# Side-chain changes in a minibinder against a Blautia LytTR family protein

The target is a LytTR family transcriptional regulator DNA-binding domain-containing protein from Blautia: MVEMMIFSTGPREIPALKETSRDLAARLTEESWEFYCFQTPEEAEDFLRENPSLDIICTDVAGREGIPLAKALRKKNPNAYMILIASPRISPASYMKPSIMAGSLLLRPLEKSMVREALREAFEEFFSDSRKPQEKGQLTVDNKEGRWLIDYEKIYYFEAREKKIFLNTGAKEIGFYDTMENLQEKLPDYFIRCHRSFLINGRMAEKLMLGKNLVVLKSGWEIPVSRSYKQEIKEFMG

The starting design is a 73-residue minibinder: MRTRRERRYRRYLKRMLKRLADFYLRAIARADAEDLRKLAEKIEELIEFMRQQGLDFAPFFERLLRRIKRRIQ

Co-folded model of the target and the binder:
């Protein structure tokens, strides 16, 4: 089930947004959708106090409550896809912040064809992000020896050497062509980049030794943690 | 280095900036002098924001700002 919130203070905007969203949803997925629609910031704030689990948030940044509400929605829904409704009179810098992390923008006056295109792109991006491996438990890699199917739980780390990536399972090392950036996009979020040259299985991490710039894996392997990359592993293990 | 969250933020931000760019191009064509002055203020704030974020879109918006200034009498 996809749970979508729509908050808009604009007259007649909610019915148009909901209808367009329903039409697009039916074309893009077999999954059921639930809509939560509010025209006043008070209704939206009351709903937020109930700690809803939201997948998609379309929220209006107009008025004194708009931007603070967007920040509160993001804080309680760190993984939701956020779409903002804004007037040209609002400074873009005020809503283009990491504390909001919006992925799409609807600019007033809302025109039907432009709204439909923006929502279509947003939903396609939402489904692309949520299509990350759903704990199927395996990574597929290809090299000269063939196609390898490796359970995520058997992977300790990846190392970039020269122009190749080397996957380590403890028992063997598998080399293939890829980039750390591509791997991070393919892999579950518990695979943590801790160094320019290392991506570790965070579930295999046993001990973080920041004073020595190391993370120790359950196998006893010591992986370097660089200054530029230490924030994510600190948060994961903290 | 950028975390996964930082890369997502920058990707999303570029998308929103492209939407603003399209909007400003159309708005410049239709706006009167007062509206153009208001747009210029918003674009100036956006250019500064992009520089603080290390984004490469500032030159495009600087060109838009020059177009607006030529239109203001």

The site centres on target residues Pro88 to Leu107, which run through loops, a short helix and a strand. The binder's first helix lies along this stretch, meeting nonpolar target residues such as Pro92, Met96 and Leu105, while its arginines reach the target's Glu121, Glu125 and Asp189. The second helix covers the edge around target Arg89 to Ala93.

All structures and outcomes here are computed rather than measured, with each effect drawn from a comparison of predicted interfaces. Every variant is compared with the template, the best design up to that point.

## R2S

R2S leaves predicted binding unchanged. Arg2, in the binder's N-terminal loop, has no steady partner, and serine only grazes target Glu235. Binder Met1 moves from target Ser228 and Tyr229 to Pro98, suggesting a loosely held terminus. The starting design remains the template.

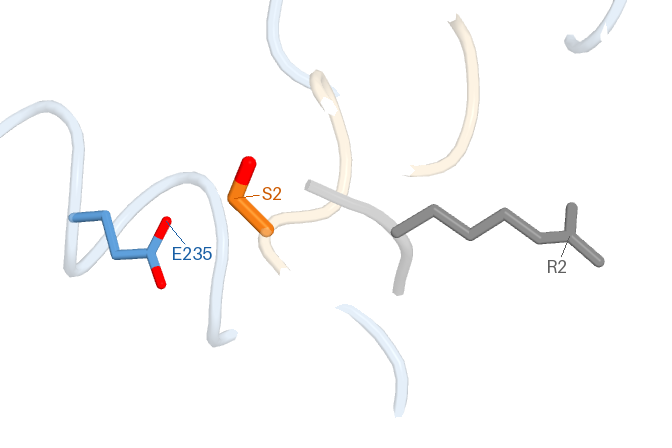
R2S near target Glu235, with the old binder overlaid on the new pose, the old side chain gray, the new one orange and the target's residues blue. Throughout, dashed lines are the polar contacts of just the one model drawn; only those that persist from model to model count as bonds in the text.

## M16W

With M16W, the modelled interface deteriorates sharply. Met16, on the binder's first helix, nestles among target Met96, Ala102, Ser104 and Leu105. Tryptophan keeps these neighbours, reaches Leu84 and Tyr95, and hydrogen-bonds to the Ala102 backbone. However, binder Arg4 and Arg5 lose hydrogen bonds to the backbones of target Asp189 and Pro98, so the bulky indole may fit only by shifting the helix.

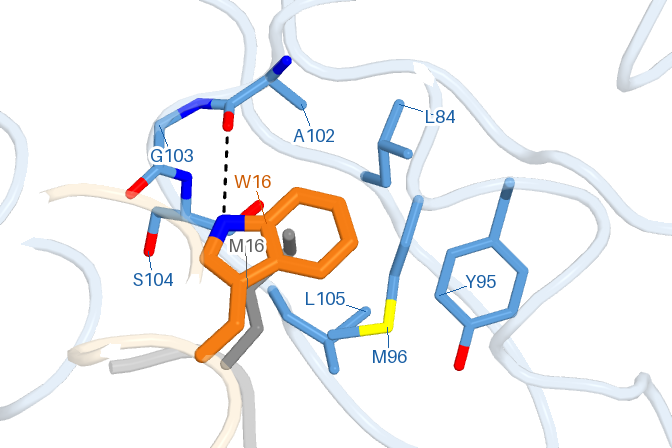
M16W among target Leu84, Tyr95, Met96, Ala102, Ser104 and Leu105.

## F23Y

The F23Y variant scores level with the template. Further along the first helix, either ring rests against target Pro88 and Leu107. The added hydroxyl gains no hydrogen bond to the target, and phenylalanine stays.

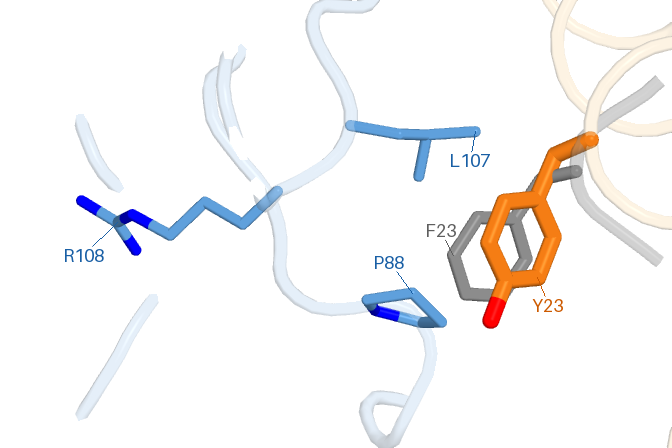
F23Y beside target Pro88, Leu107 and Arg108.

## R19Q

R19Q brings a predicted gain and is carried forward. Binder Arg19 touches target Ala118 and forms a salt bridge with Glu121. Glutamine gives up both to lie against target Leu105 and hydrogen-bond to its backbone. A shorter side chain bonded to the strand probably fixes the first helix more precisely than a flexible ion pair does.

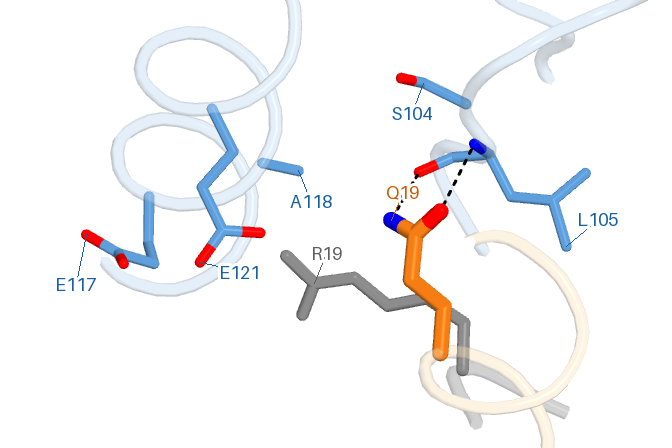
R19Q with target Ser104, Leu105, Ala118 and Glu121.

## R15V

On this new template, R15V makes no appreciable difference to predicted binding. Binder Arg15, a turn before Gln19, hydrogen-bonds to the backbone of target Gly103 and pairs with Glu125, whereas valine merely brushes Gly103. Binder Gln19 picks up a hydrogen bond to target Ser104, which may offset the loss. The change is not kept.

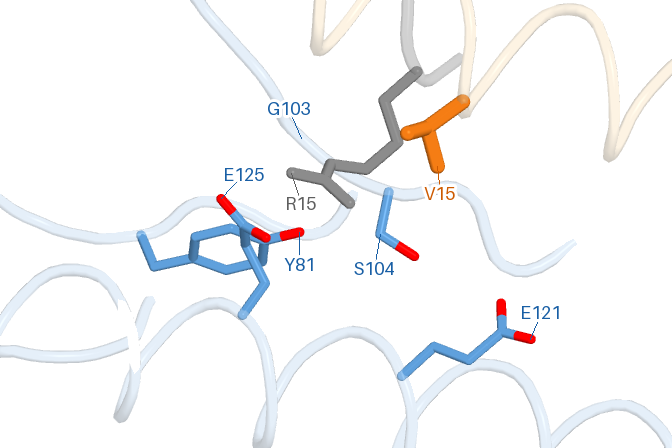
R15V near target Gly103, Ser104 and Glu125.

## R8L

Predicted binding is also unchanged by R8L. Arg8, on the binder's first helix, makes glancing contact with target Pro78 and Met101, and leucine only skims Met101. A nonpolar side chain seems to find little to bury here, and arginine stays.

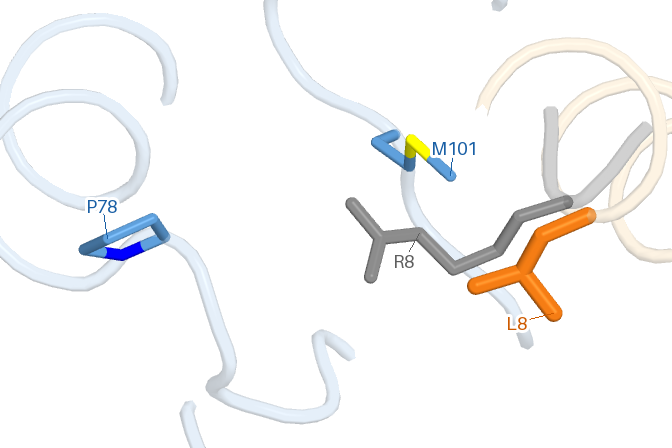
R8L beside target Pro78 and Met101.

## F23H

F23H scores below the template. Histidine still meets target Pro88 and Leu107, so the contacts alone do not explain the loss. Since tyrosine is tolerated, the likely reason is that this nonpolar patch suits a six-membered aromatic ring better than a smaller, more polar imidazole.

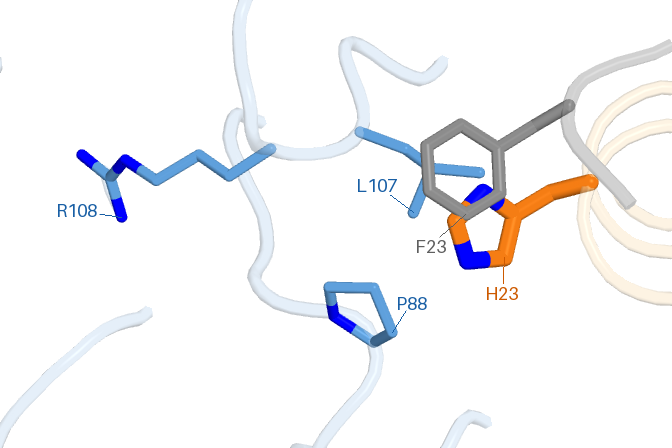
F23H with target Pro88, Leu107 and Arg108.

## R4H

The modelled interface holds its level with R4H. Binder Arg4, at the start of the first helix, forms a salt bridge with target Asp189 and a hydrogen bond to the Phe191 backbone. Histidine loses both and only just reaches target Glu232. These peripheral interactions apparently contribute little, and the template stays as it is.

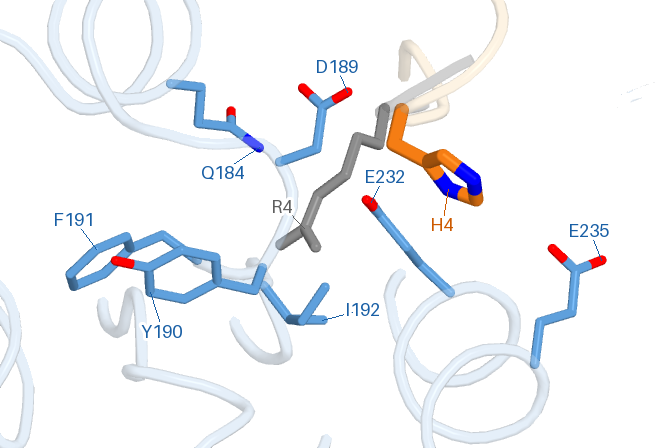
R4H near target Asp189, Phe191 and Glu232.

## R15H

R15H gives neither a predicted gain nor a loss, and is not adopted. Histidine exchanges the arginine's links to target Gly103 and Glu125 for contact with Ser104 and Glu121. As with valine, the salt bridge looks dispensable.

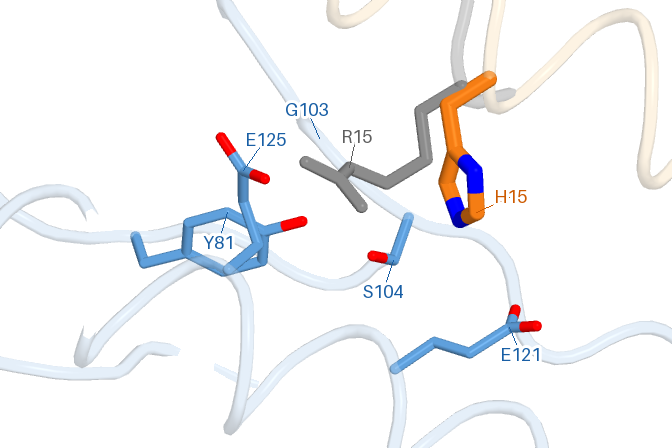
R15H among target Gly103, Ser104, Glu121 and Glu125.

## R15K

The R15K variant scores about the same as the template. Lysine preserves the salt bridge with target Glu125 and hydrogen-bonds to Tyr81 in place of the Gly103 backbone. Elsewhere, binder Gln19 gains a hydrogen bond to target Ser104, and binder Arg4 loses its salt bridge with target Asp189. Position 15 seems indifferent to keeping its positive charge, and it remains arginine.

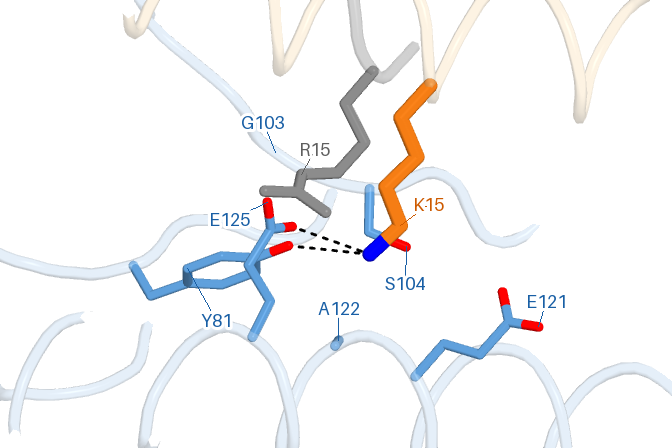
R15K with target Tyr81, Gly103 and Glu125.

## L20N

L20N causes a large predicted loss. Leu20, on the binder's first helix, sits in a hydrophobic cluster with target Pro92, Met96, Leu105 and Leu107. Asparagine makes only faint contact with these and with Tyr95. The amide probably costs twice, loosening the packing and placing a polar group where it gains no hydrogen bond to the target.

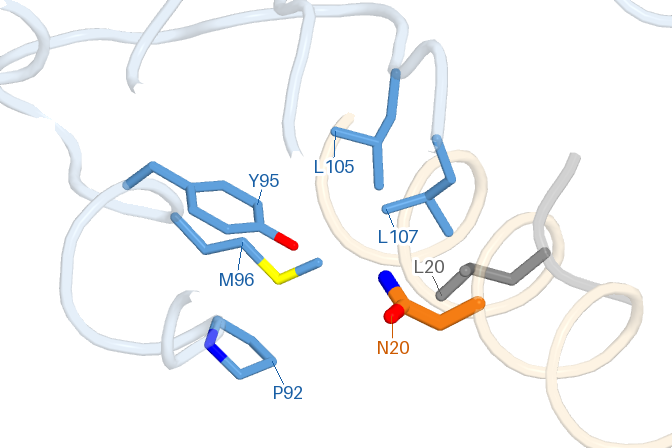
L20N among target Pro92, Tyr95, Met96, Leu105 and Leu107.

## M16Q

After M16Q, predicted binding is essentially unchanged. Glutamine retains contact with target Met96 and Leu105 and hydrogen-bonds to the Ala102 backbone, while binder Arg15 no longer lies against target Glu125. Tryptophan bonds to the same backbone yet fares far worse, so a slim, flexible shape seems to matter more here than strict hydrophobicity. Methionine stays.

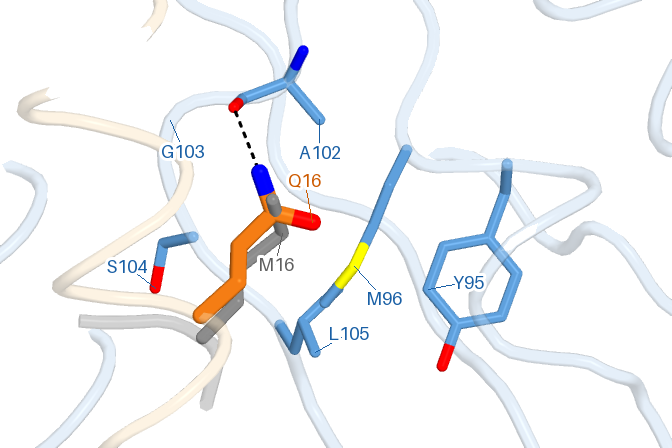
M16Q beside target Met96, Ala102, Ser104 and Leu105.

## L13H

Predicted binding is reduced by L13H. Leu13, on the binder's first helix, leans on target Met96. Histidine keeps that contact and adds a hydrogen bond to the same residue's backbone. The new bond presumably fails to repay the cost of partly burying a polar ring where leucine matched the methionine well.

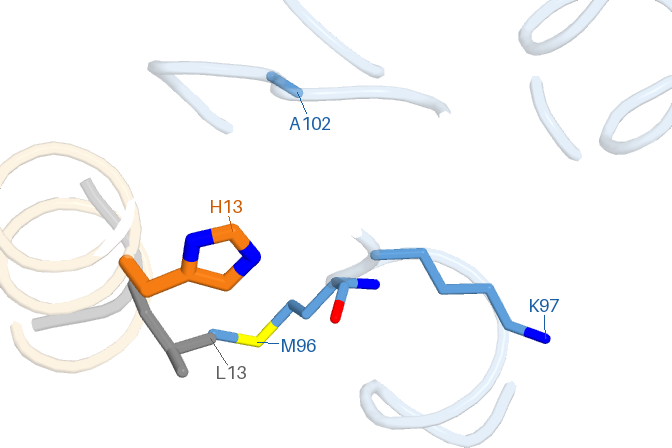
L13H near target Met96, Lys97 and Ala102.

## F49R

The modelled interface deteriorates with F49R. Phe49, on the binder's second helix, covers target Ala93 and Met96, but arginine keeps only Ala93. A new hydrogen bond from binder Lys42 to the backbone of target Pro88 does not make up the difference. The loss of nonpolar cover over Met96 is a plausible cause.

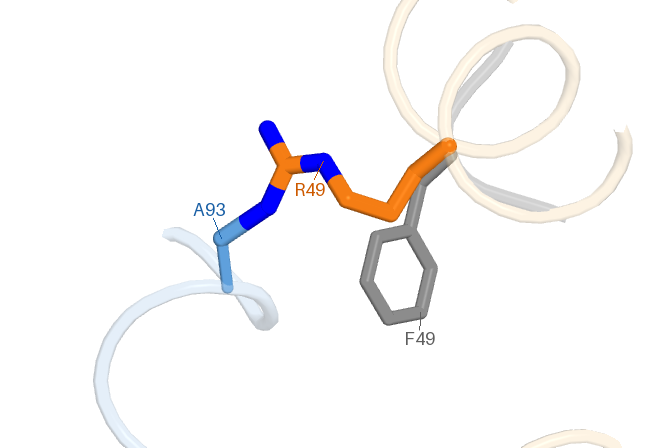
F49R beside target Ala93, with the old binder superposed on the new pose.

## K42H

K42H scores above the template and is kept. Lys42, on the binder's second helix, contacts only target Arg89, a residue of like charge. Histidine lies along target Arg89, Ile90, Ser91 and Pro92 and hydrogen-bonds to the Pro88 backbone. The compact, largely neutral ring probably fits this loop better, enough to outweigh the lost contacts of binder Met1 with target Ser228 and binder Arg26 with target Met114.

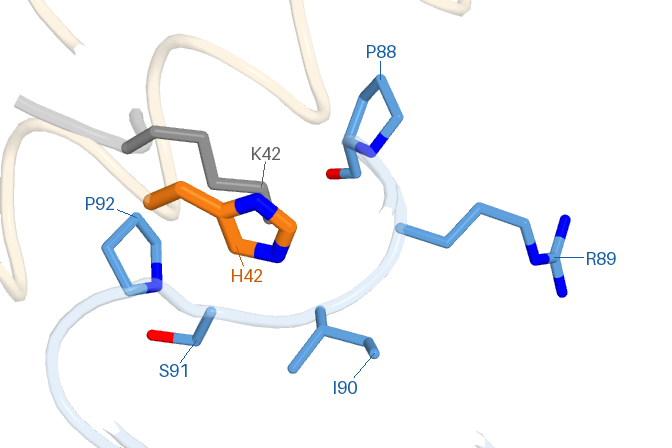
K42H along target Pro88, Arg89, Ile90, Ser91 and Pro92.

## The final design: R19Q and K42H

The best design of the run carries R19Q and K42H, scores above the starting design and has a confidently predicted interface.

Its sequence is: MRTRRERRYRRYLKRMLKQLADFYLRAIARADAEDLRKLAEHIEELIEFMRQQGLDFAPFFERLLRRIKRRIQ

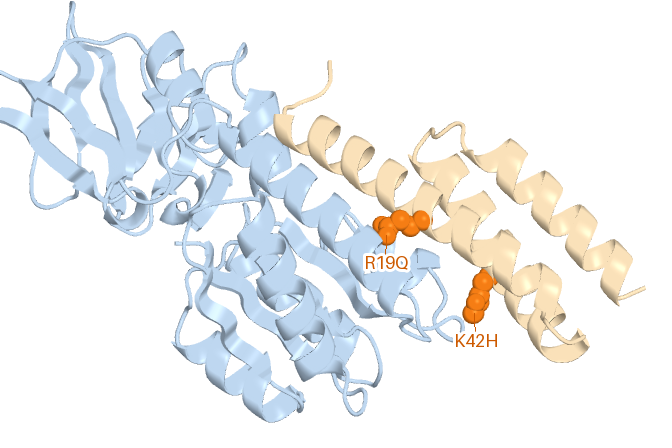
The whole final complex, with the target pale blue, the binder pale orange, and binder Gln19 and His42 as orange spheres.

## What this target wants from a binder

The predictions favor nonpolar cover over the target surface formed by Pro88, Pro92, Met96, Leu105 and Leu107. The binder supplies it with leucines at 13 and 20, phenylalanine or tyrosine at 23, and phenylalanine at 49. Position 16 does best with a slim, flexible side chain such as methionine or glutamine.

At the border of this patch, the predictions favor compact polar residues that both lie against the target and hydrogen-bond to its backbone: binder Gln19 at target Leu105, and binder His42 at target Pro88. Binder positions 2, 4, 8 and 15 tolerate the individual changes tried, even where a salt bridge is lost.

The changes to avoid are a bulky ring at 16 and a small polar residue at 20, which give the largest predicted losses, followed by histidine at 13 or 23 and arginine at 49. Within the nonpolar patch, an extra hydrogen bond does not appear to rescue a side chain of unsuitable size or polarity.